# Nanobody design against a GIY-YIG domain-containing protein

The target was a GIY-YIG domain-containing protein from Candidatus Pacearchaeota.

Target sequence: MAWGRKKSGSVYFLRSTRANGAKQTYTGSTTRSVSTRLGEHKKSIGTKKSWVGRGTGVRLIGSFPSKNPRKAEATIKMRRRERFGY

Starting nanobody, numbered sequentially rather than by an antibody scheme: QVQLQESGGGLVQPGGSLRLSCAASGRTIRDDLVSWFRQAPGKEREFVAVALPSDFGLFYADSVQGRFTVSRDDAKNTVYLQMNSLKPEDTAVYYCAITPPGGNVNDADYWGQGTQVTVSS

Here is the predicted structure of the unmutated complex.
Amino acid sequence: MAWGRKKSGSVYFLRSTRANGAKQTYTGSTTRSVSTRLGEHKKSIGTKKSWVGRGTGVRLIGSFPSKNPRKAEATIKMRRRERFGY
Amino acid sequence: QVQLQESGGGLVQPGGSLRLSCAASGRTIRDDLVSWFRQAPGKEREFVAVALPSDFGLFYADSVQGRFTVSRDDAKNTVYLQMNSLKPEDTAVYYCAITPPGGNVNDADYWGQGTQVTVSS
């Protein structure tokens, strides 16, 4: 029984087009397929439900596997803040 | 025809260092995700590191974080893996892989034939 076991998944990167036309990077993670999660992001375009949803478009830059995708995403975001201050 | 040639593997004692290279031909890798994987005998291939194109960054498996550094020299169409503080559990065949933009590195389009790294006292 694998109770309490971390779920494998992916970390992925999107290029978001913001309402003003600017391009910005979104980092996310998922234990489902990246294509499924990307579809949810695309469906959210034009809504106020999420950061991606407040933009006008999104495309996938790439993804990679992780045995602990939530931790990996958090680590990437922490290192971005340390390097760039945001 | 895209070809990836790994080099730099060998036998090293625990705590030692090795630098792997992966030279690509037949495709310019500037816009690609470039990754390293490894496979130990009797085990599934596992992700080690990825160098994203441009300014999107570098990422590592937890087991190698802080010890390994992936880098790329797009002008030479070459990817590197600097491996420091090597442990016996790092023993494996190491493969480089190329994933075009939008892909998942697990489903990379192009793979090298691998280079053996053995860490043993």
């Amino acid at each position: 029984m694998a109770w309490g076991r971390k779920k494998s998944g992916s970390v992925y990167f999107l290029r978001s087009t913001r309402a003003n036309g600017a391009k910005q990077t979104y980092t996310g993670s998922t234990t489902r397929s990246v294509s499924t999660r990307l579809g949810e992001h695309k469906k959210s375009i034009g809504t106020k439900k999420s950061w991606v949803g407040r933009g006008t478009g999104v495309r996938l830059i790439g993804s990679f596997p992780s045995k602990n995708p939530r931790k990996a995403e958090a680590t990437i975001k922490m290192r971005r803040r340390e390097r760039f201050g945001y | 025809q895209v070809q990836l040639q790994e080099s730099g593997g060998g036998l090293v004692q625990p705590g030692g260092s090795l630098r792997l290279s992966c030279a690509a031909s037949g495709r310019t890798i500037r816009d690609d995700l470039v990754s390293w994987f490894r496979q130990a005998p009797g085990k599934e291939r596992e992700f080690v590191a990825v160098a994203l194109p441009s300014d999107f960054g570098l990422f590592y498996a937890d087991s190698v974080q802080g010890r390994f550094t992936v880098s790329r020299d797009d002008a030479k169409n070459t990817v590197y893996l600097q491996m420091n503080s090597l442990k016996p559990e790092d023993t494996a065949v190491y493969y480089c892989a190329i994933t075009p933009p939008g892909g998942n590195v697990n489903d990379a389009d192009y793979w090298g034939q691998g280079t053996q790294v053995t860490v043993s006292s």

All structures and binding outcomes here were predicted by computer, and none was measured in an experiment.

## Round 1: G102F and N104S

With G102F and N104S in the binder's CDR3, computed binding went down relative to the starting design. G102 had made a backbone-to-backbone hydrogen bond with target I61, and N104 had hydrogen bonded to target S63. The variant could not be placed reliably on the target. Backbone pairing needs a close approach, which a phenyl ring could obstruct, although the shorter side chain at 104 may also have mattered.

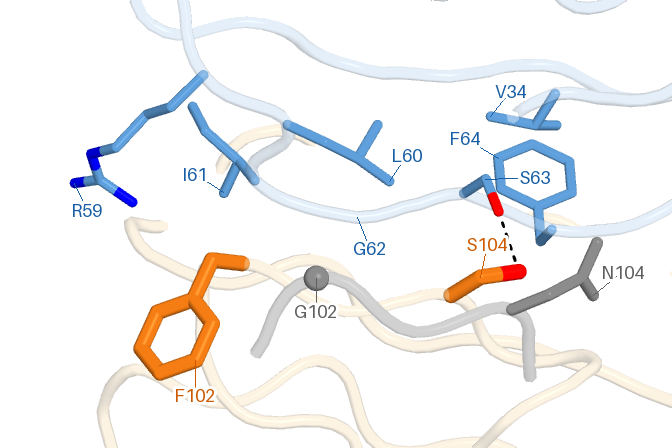
G102F and N104S near target I61, G62 and S63, with old side chains in gray, new ones in orange and target residues in blue. These views use one predicted model apiece and draw its polar contacts as dashes; the text counts only contacts that most of the models share.

## Round 2: F59D

F59D, in CDR2, was predicted to destabilize the complex. The phenylalanine had rested against target F64 and I76, and with aspartate there was no dependable binding arrangement. The likely reason was that a small, charged side chain could not cover this hydrophobic patch, and burying it would cost its favorable contacts with water.

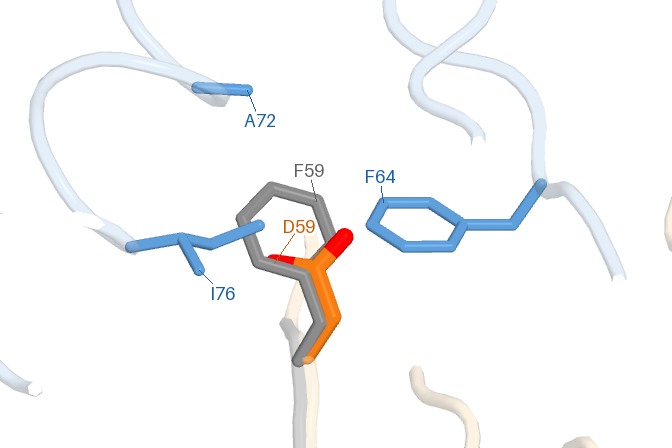
F59D overlaid on the earlier design's pose, beside target F64, A72 and I76.

## Round 3: N106D and D107N

The CDR3 changes N106D and D107N left predicted affinity about where it was. Binder residue 106 lay against target P65 as either asparagine or aspartate, and residue 107 had no lasting target contact in either form. Moving the negative charge one place along the loop apparently mattered little, and the starting design remained the current lead.

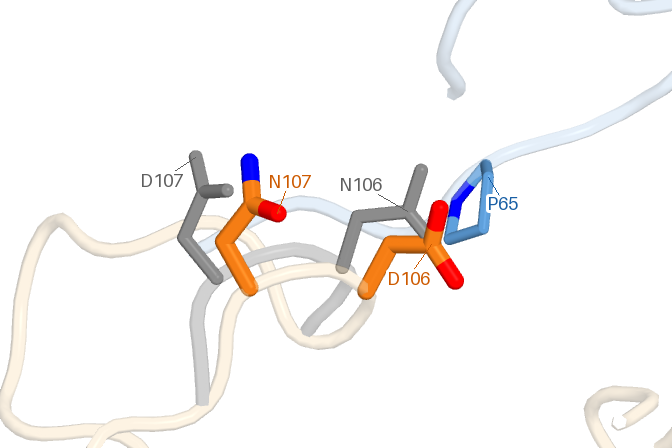
N106D and D107N with target P65.

## Round 4: L33I and G102V

Combining L33I in CDR1 with G102V in CDR3 gave a design that came out behind in the prediction. L33 had packed against target G62, next to the backbone bond between binder G102 and target I61. The variant's position on the target was uncertain. Both new side chains branch close to the backbone, so either could have hindered the approach to this target strand.

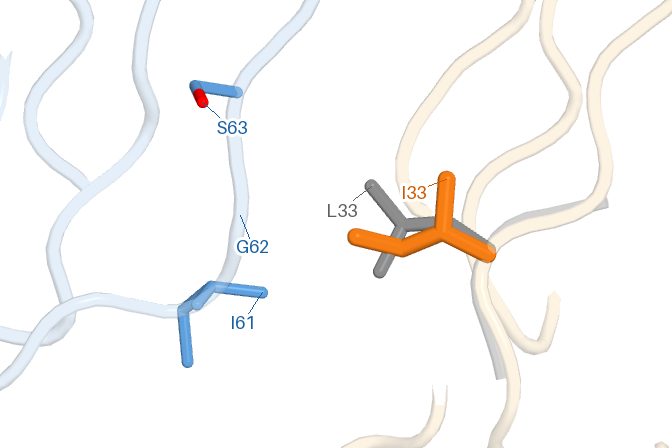
L33I superimposed on the earlier pose, with target I61, G62 and S63.

## Round 5: P100R and D107N

The predicted effect of P100R with D107N was neutral, and neither was kept. These CDR3 positions made no consistent contact with the target before or after the changes. The pair made the loop more positive, but the arginine found no steady partner, which probably explained the indifference.

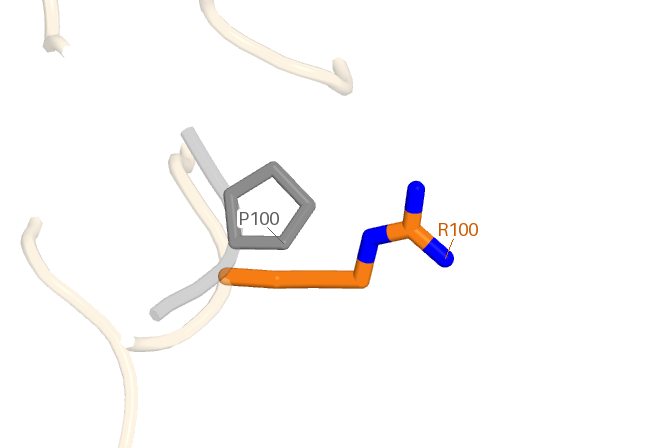
P100R, with no target residue near enough to be drawn.

## Round 6: L33I and V50I

Predicted affinity fell when L33I was paired with V50I in CDR2. In the current lead, L33 touched target G62 and V50 touched target F64; the variant yielded no trustworthy pose. The extra methyl group at 50 may have crowded the interface. L33I had now appeared in two losing pairs, but without a test on its own it could not be blamed.

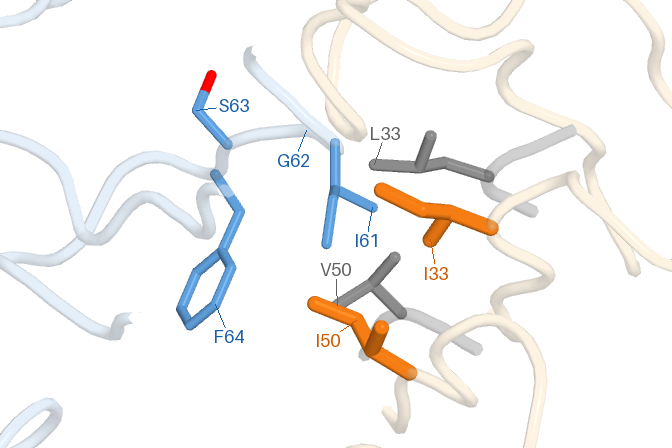
L33I and V50I beside the target strand from I61 to F64.

## Round 7: L58E and D107N

With L58E in CDR2 and D107N in CDR3, computed binding went up sharply, and this design became the current lead. L58 had lacked a steady partner, whereas E58 formed a salt bridge with R83 on a target helix. Residue 107 still made no stable contact.

The binder also shifted. Its L33 gained packing against target F13, S54 hydrogen bonded to target R15, and D55 met target F84, while framework Q65 stopped packing against target R79. The salt bridge was a plausible explanation, since D107N had appeared in two neutral pairs, but L58E was never tested alone.

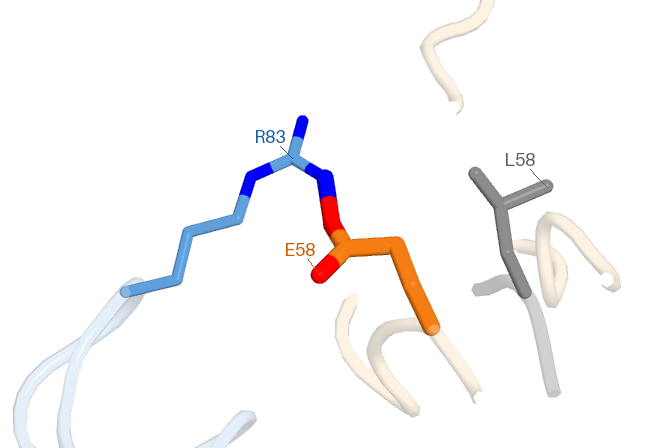
L58E with target R83.

## Round 8: G103H

G103H had a negative predicted effect compared with the new lead. This CDR3 glycine had shared a backbone hydrogen bond with target S63. Histidine lost that bond and only grazed target G62 and S63, suggesting that its ring kept the loop from lying closely along the strand.

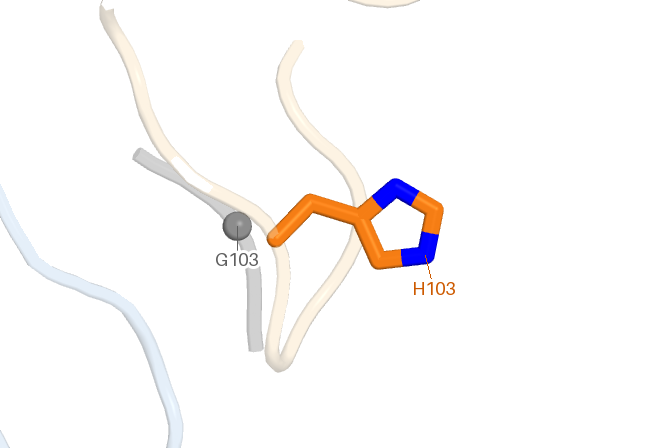
G103H, with no target residue within drawing range.

## Round 9: F56L and N106Y

F56L in CDR2 and N106Y in CDR3 together came out far ahead in the prediction, and both were carried forward. In the shifted pose, F56 had contacted target F13, L14, T25 and I61. Leucine kept all but L14, and the neighboring binder residue D55 gained a hydrogen bond to target T25. Y106 lay against target P65, as asparagine had.

The smaller leucine may have let CDR2 settle more closely, and aromatic rings often stack well on proline. Either change, or both, could have produced the gain.

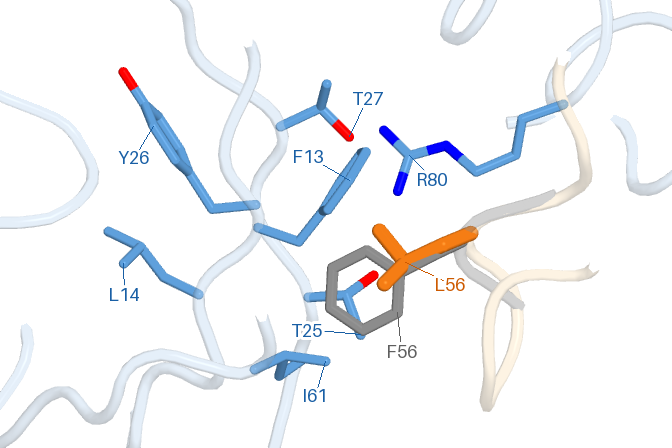
F56L among target F13, L14, T25 and I61.

## Round 10: D55L

Predicted affinity fell steeply with D55L in CDR2. Aspartate had hydrogen bonded to target T25 and Y86 while packing against F84 and Y86. Leucine preserved the packing but could not accept hydrogen bonds from those hydroxyl groups, which was probably the main cost.

Elsewhere, binder L33, L56 and F59 lost their respective contacts with target F13, I61 and T75. New packing between binder V50 and target F64 did not compensate.

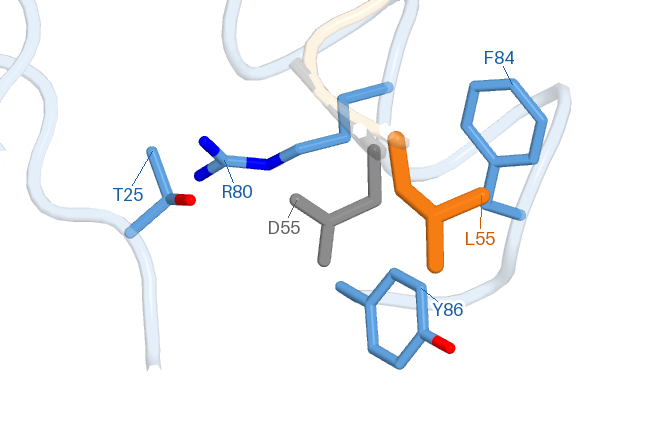
D55L with target T25, R80, F84 and Y86.

## Round 11: V50F

V50F was predicted to destabilize the complex severely. Valine only brushed target F64 in the current lead, while phenylalanine packed against both F13 and F64. Binder F59 also reached target F13, and Q65 regained its packing on target R79.

However, binder D55 lost its hydrogen bond to target T25 and its contact with F84, and binder L33 came away from target F13. The larger ring seemed to act as a wedge, gaining local contacts at the expense of the fit elsewhere.

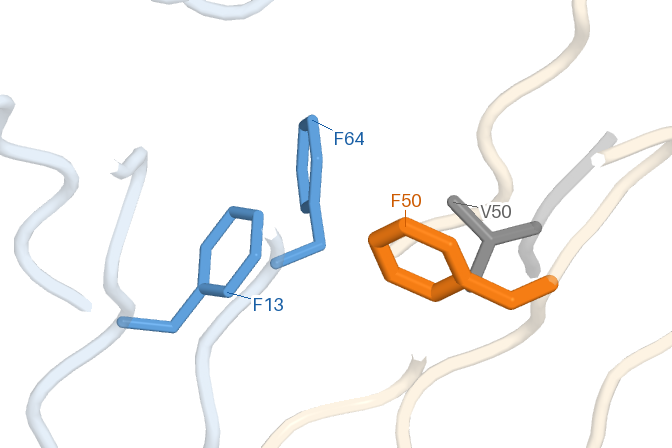
V50F next to target F13 and F64.

## Round 12: D55N

D55N sent computed binding far down. Asparagine still touched target F84, but it lost the hydrogen bonds to T25 and Y86 and the packing on Y86. The contact between binder L33 and target F13 also disappeared. Because asparagine is nearly the same size as aspartate, this pointed to a need for the charged carboxylate, in which both oxygens accept hydrogen bonds.

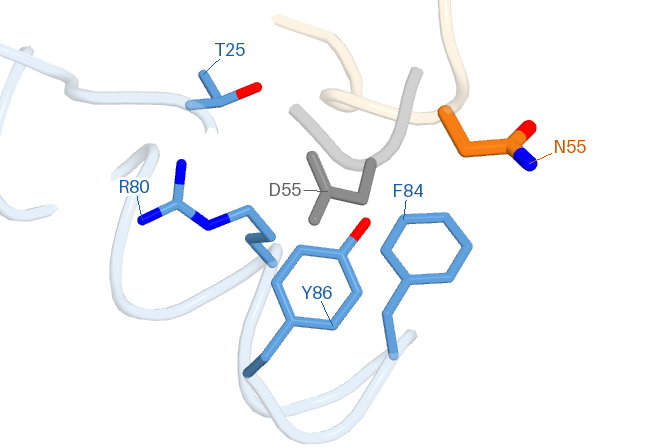
D55N beside target T25, F84 and Y86.

## Round 13: L56Y

The L56Y variant came out behind the current lead in the prediction. Tyrosine retained the contacts with target F13, T25 and I61, reached L14 and hydrogen bonded to its backbone. Meanwhile, binder D55 lost its bond to target T25, and L33 lost target F13.

That T25 bond had also been absent with phenylalanine at 56. An aromatic ring here therefore appeared to interfere with the neighboring aspartate, despite making good contacts of its own.

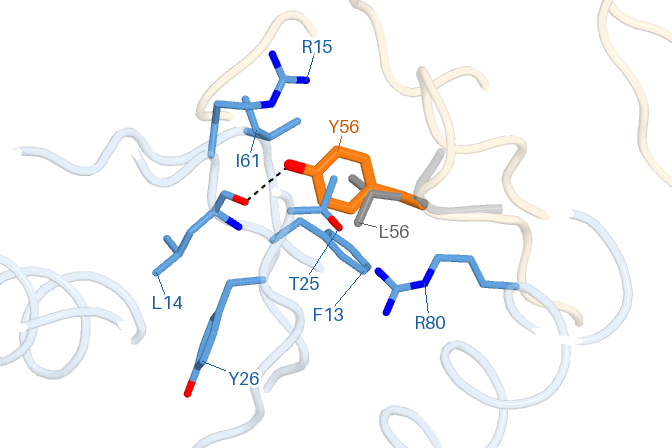
L56Y among target F13, L14, T25 and I61.

## Round 14: D55E and G103S

The predicted effect of D55E with G103S was strongly negative. Glutamate kept the charge and the contact with target F84, but bonded to neither T25 nor Y86. Serine at 103 preserved the backbone bond to target S63. Binder P53 and L56 left target I61 as P101 moved against it, and L33 lost target F13.

An extra methylene could have misplaced the carboxylate, in keeping with the other changes at 55, though a cost from G103S could not be excluded.

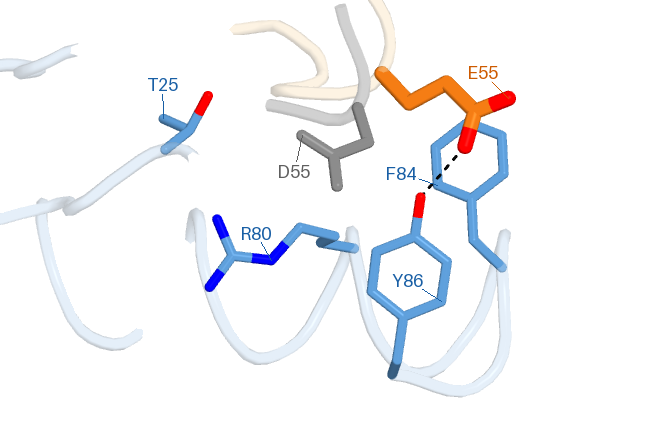
D55E near target T25, F84 and Y86.

## Round 15: D55G and E58T

With D55G and E58T, predicted affinity dropped heavily. The pair removed the side chain that hydrogen bonded to target T25 and Y86 and the one that formed the salt bridge with R83, and no reliable complex emerged. Losing both CDR2 carboxylates probably left the loop poorly anchored, but their shares of the loss could not be separated.

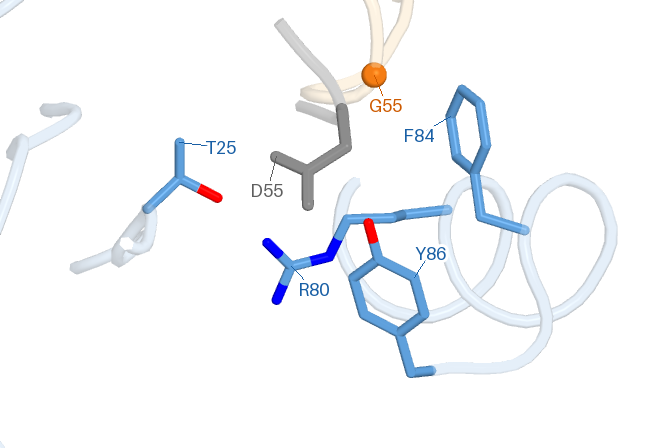
D55G placed on the earlier design's pose, with target T25, F84 and Y86.

## Round 16: E58N and G102V

E58N together with G102V finished far behind in the prediction. E58 had paired with target R83, and G102 had made backbone bonds with target L60 and I61. The variant's placement was too uncertain to read contacts from. Neutral asparagine cannot form a salt bridge, and valine may have obstructed the backbone pairing. Every replacement of G102 had fared poorly, although always alongside another change.

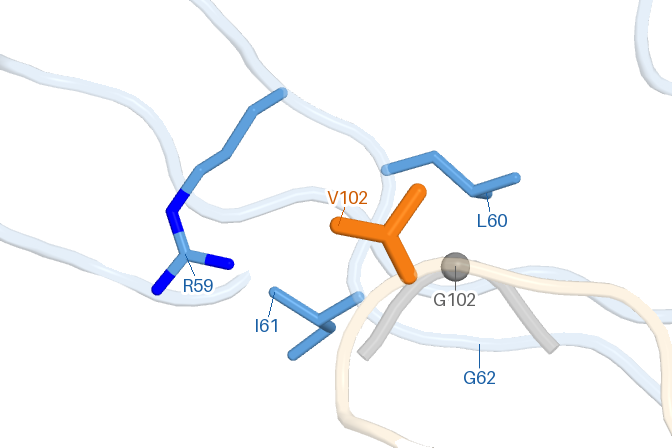
G102V beside target R59, L60, I61 and G62.

## Round 17: S54Y

S54Y in CDR2 was predicted to stabilize the complex, and it joined the current lead. Serine had by then been making only marginal contact with target T25. Tyrosine lay against target R15, T25 and I61 and hydrogen bonded to R15. Its ring presumably covered strand surface beyond serine's reach while still offering a polar group to the arginine.

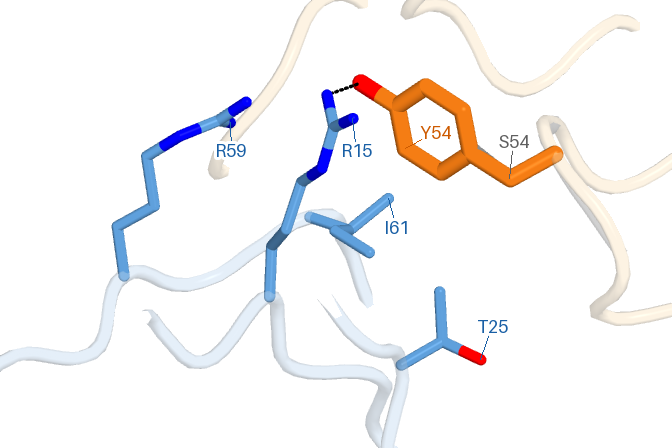
S54Y with target R15, T25, R59 and I61.

## Round 18: Y54W and P101V

Computed binding went down sharply with Y54W and P101V. Tryptophan held none of tyrosine's contacts with target R15, T25 and I61. In CDR3, proline had skimmed target R59, L60 and I61, while valine made no steady contact.

The pose shifted, separating binder L33 from target F13 and I61, and binder P53 from I61. The indole may have been too large, or removing proline may have loosened CDR3; the pair did not distinguish these explanations.

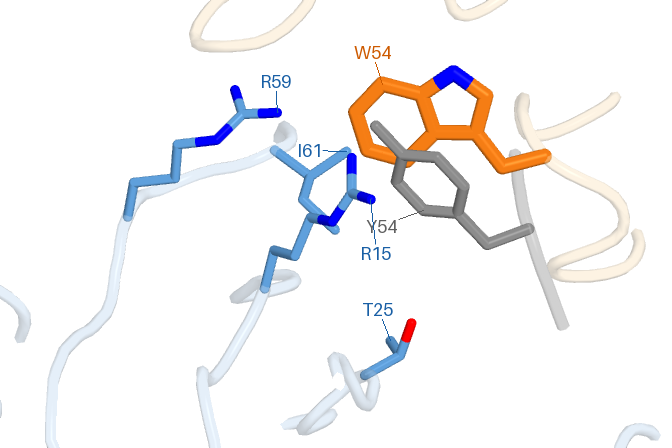
Y54W with target R15, T25 and I61.

## Round 19: P101S and V105L

The CDR3 changes P101S and V105L came out level with the current lead in the prediction and were not kept. Serine replaced proline's glancing contacts with hydrogen bonds to target R59 and the backbone of L60. Leucine at 105 retained valine's backbone bond to target S63 and its packing against F64.

Binder Y54 also gained a hydrogen bond to target R59, and D55 a backbone hydrogen bond to target R80, while L33 lost target F13. The contacts did not explain why the added bonds brought no net benefit.

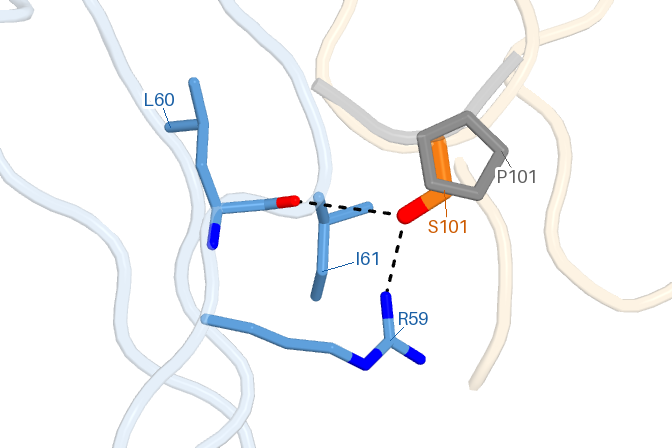
P101S beside target R59, L60 and I61.

## The best design

The best design overall came from round 17 and carried S54Y, F56L, L58E, N106Y and D107N. It came out far ahead of the starting nanobody in the prediction, with a confidently modelled interface.

Final sequence: QVQLQESGGGLVQPGGSLRLSCAASGRTIRDDLVSWFRQAPGKEREFVAVALPYDLGEFYADSVQGRFTVSRDDAKNTVYLQMNSLKPEDTAVYYCAITPPGGNVYNADYWGQGTQVTVSS

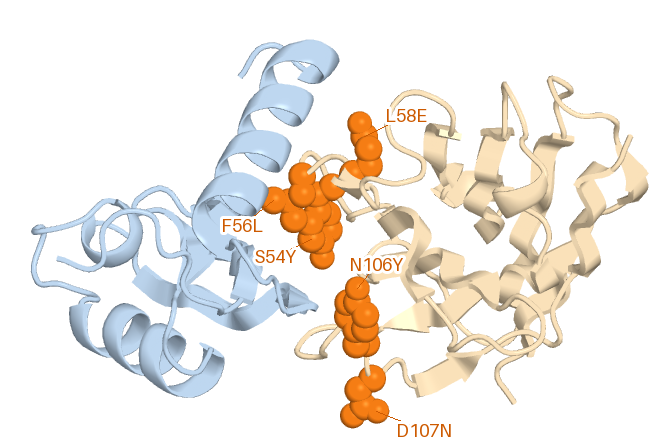
The whole final complex, with the target in pale blue, the binder in pale orange and side chains that differ from the start as orange spheres.

## What this target wants from a binder

The predictions favored a CDR2 that combined precisely placed acids with well-fitted hydrophobic groups. Aspartate at 55, bonding to target T25 and Y86, had the clearest support, since even asparagine was very costly. Tyrosine at 54 suited target R15, T25 and I61, and leucine was preferred to tyrosine at 56, against target F13, T25 and I61. Phenylalanine at 59 covered target F64, A72, T75 and I76. Glutamate at 58 paired with target R83, although its evidence came only from combined changes.

In CDR3, the favored designs used the backbones of G102, G103 and V105 to hydrogen bond along the target strand at L60, I61 and S63, with Y106 against target P65. In CDR1 they kept L33, resting on target F13, I61 and G62. Binder positions 100 and 107 offered no steady contact.

The predictions argued against replacing D55, putting aspartate at 59, or adding a bulky ring at 50 or 103. Less directly, they also discouraged larger residues at 102 and isoleucine at 33. Extra contacts alone were a poor guide: predicted affinity fell when a bigger side chain touched more of the target but the bond from binder D55 to target T25 was lost.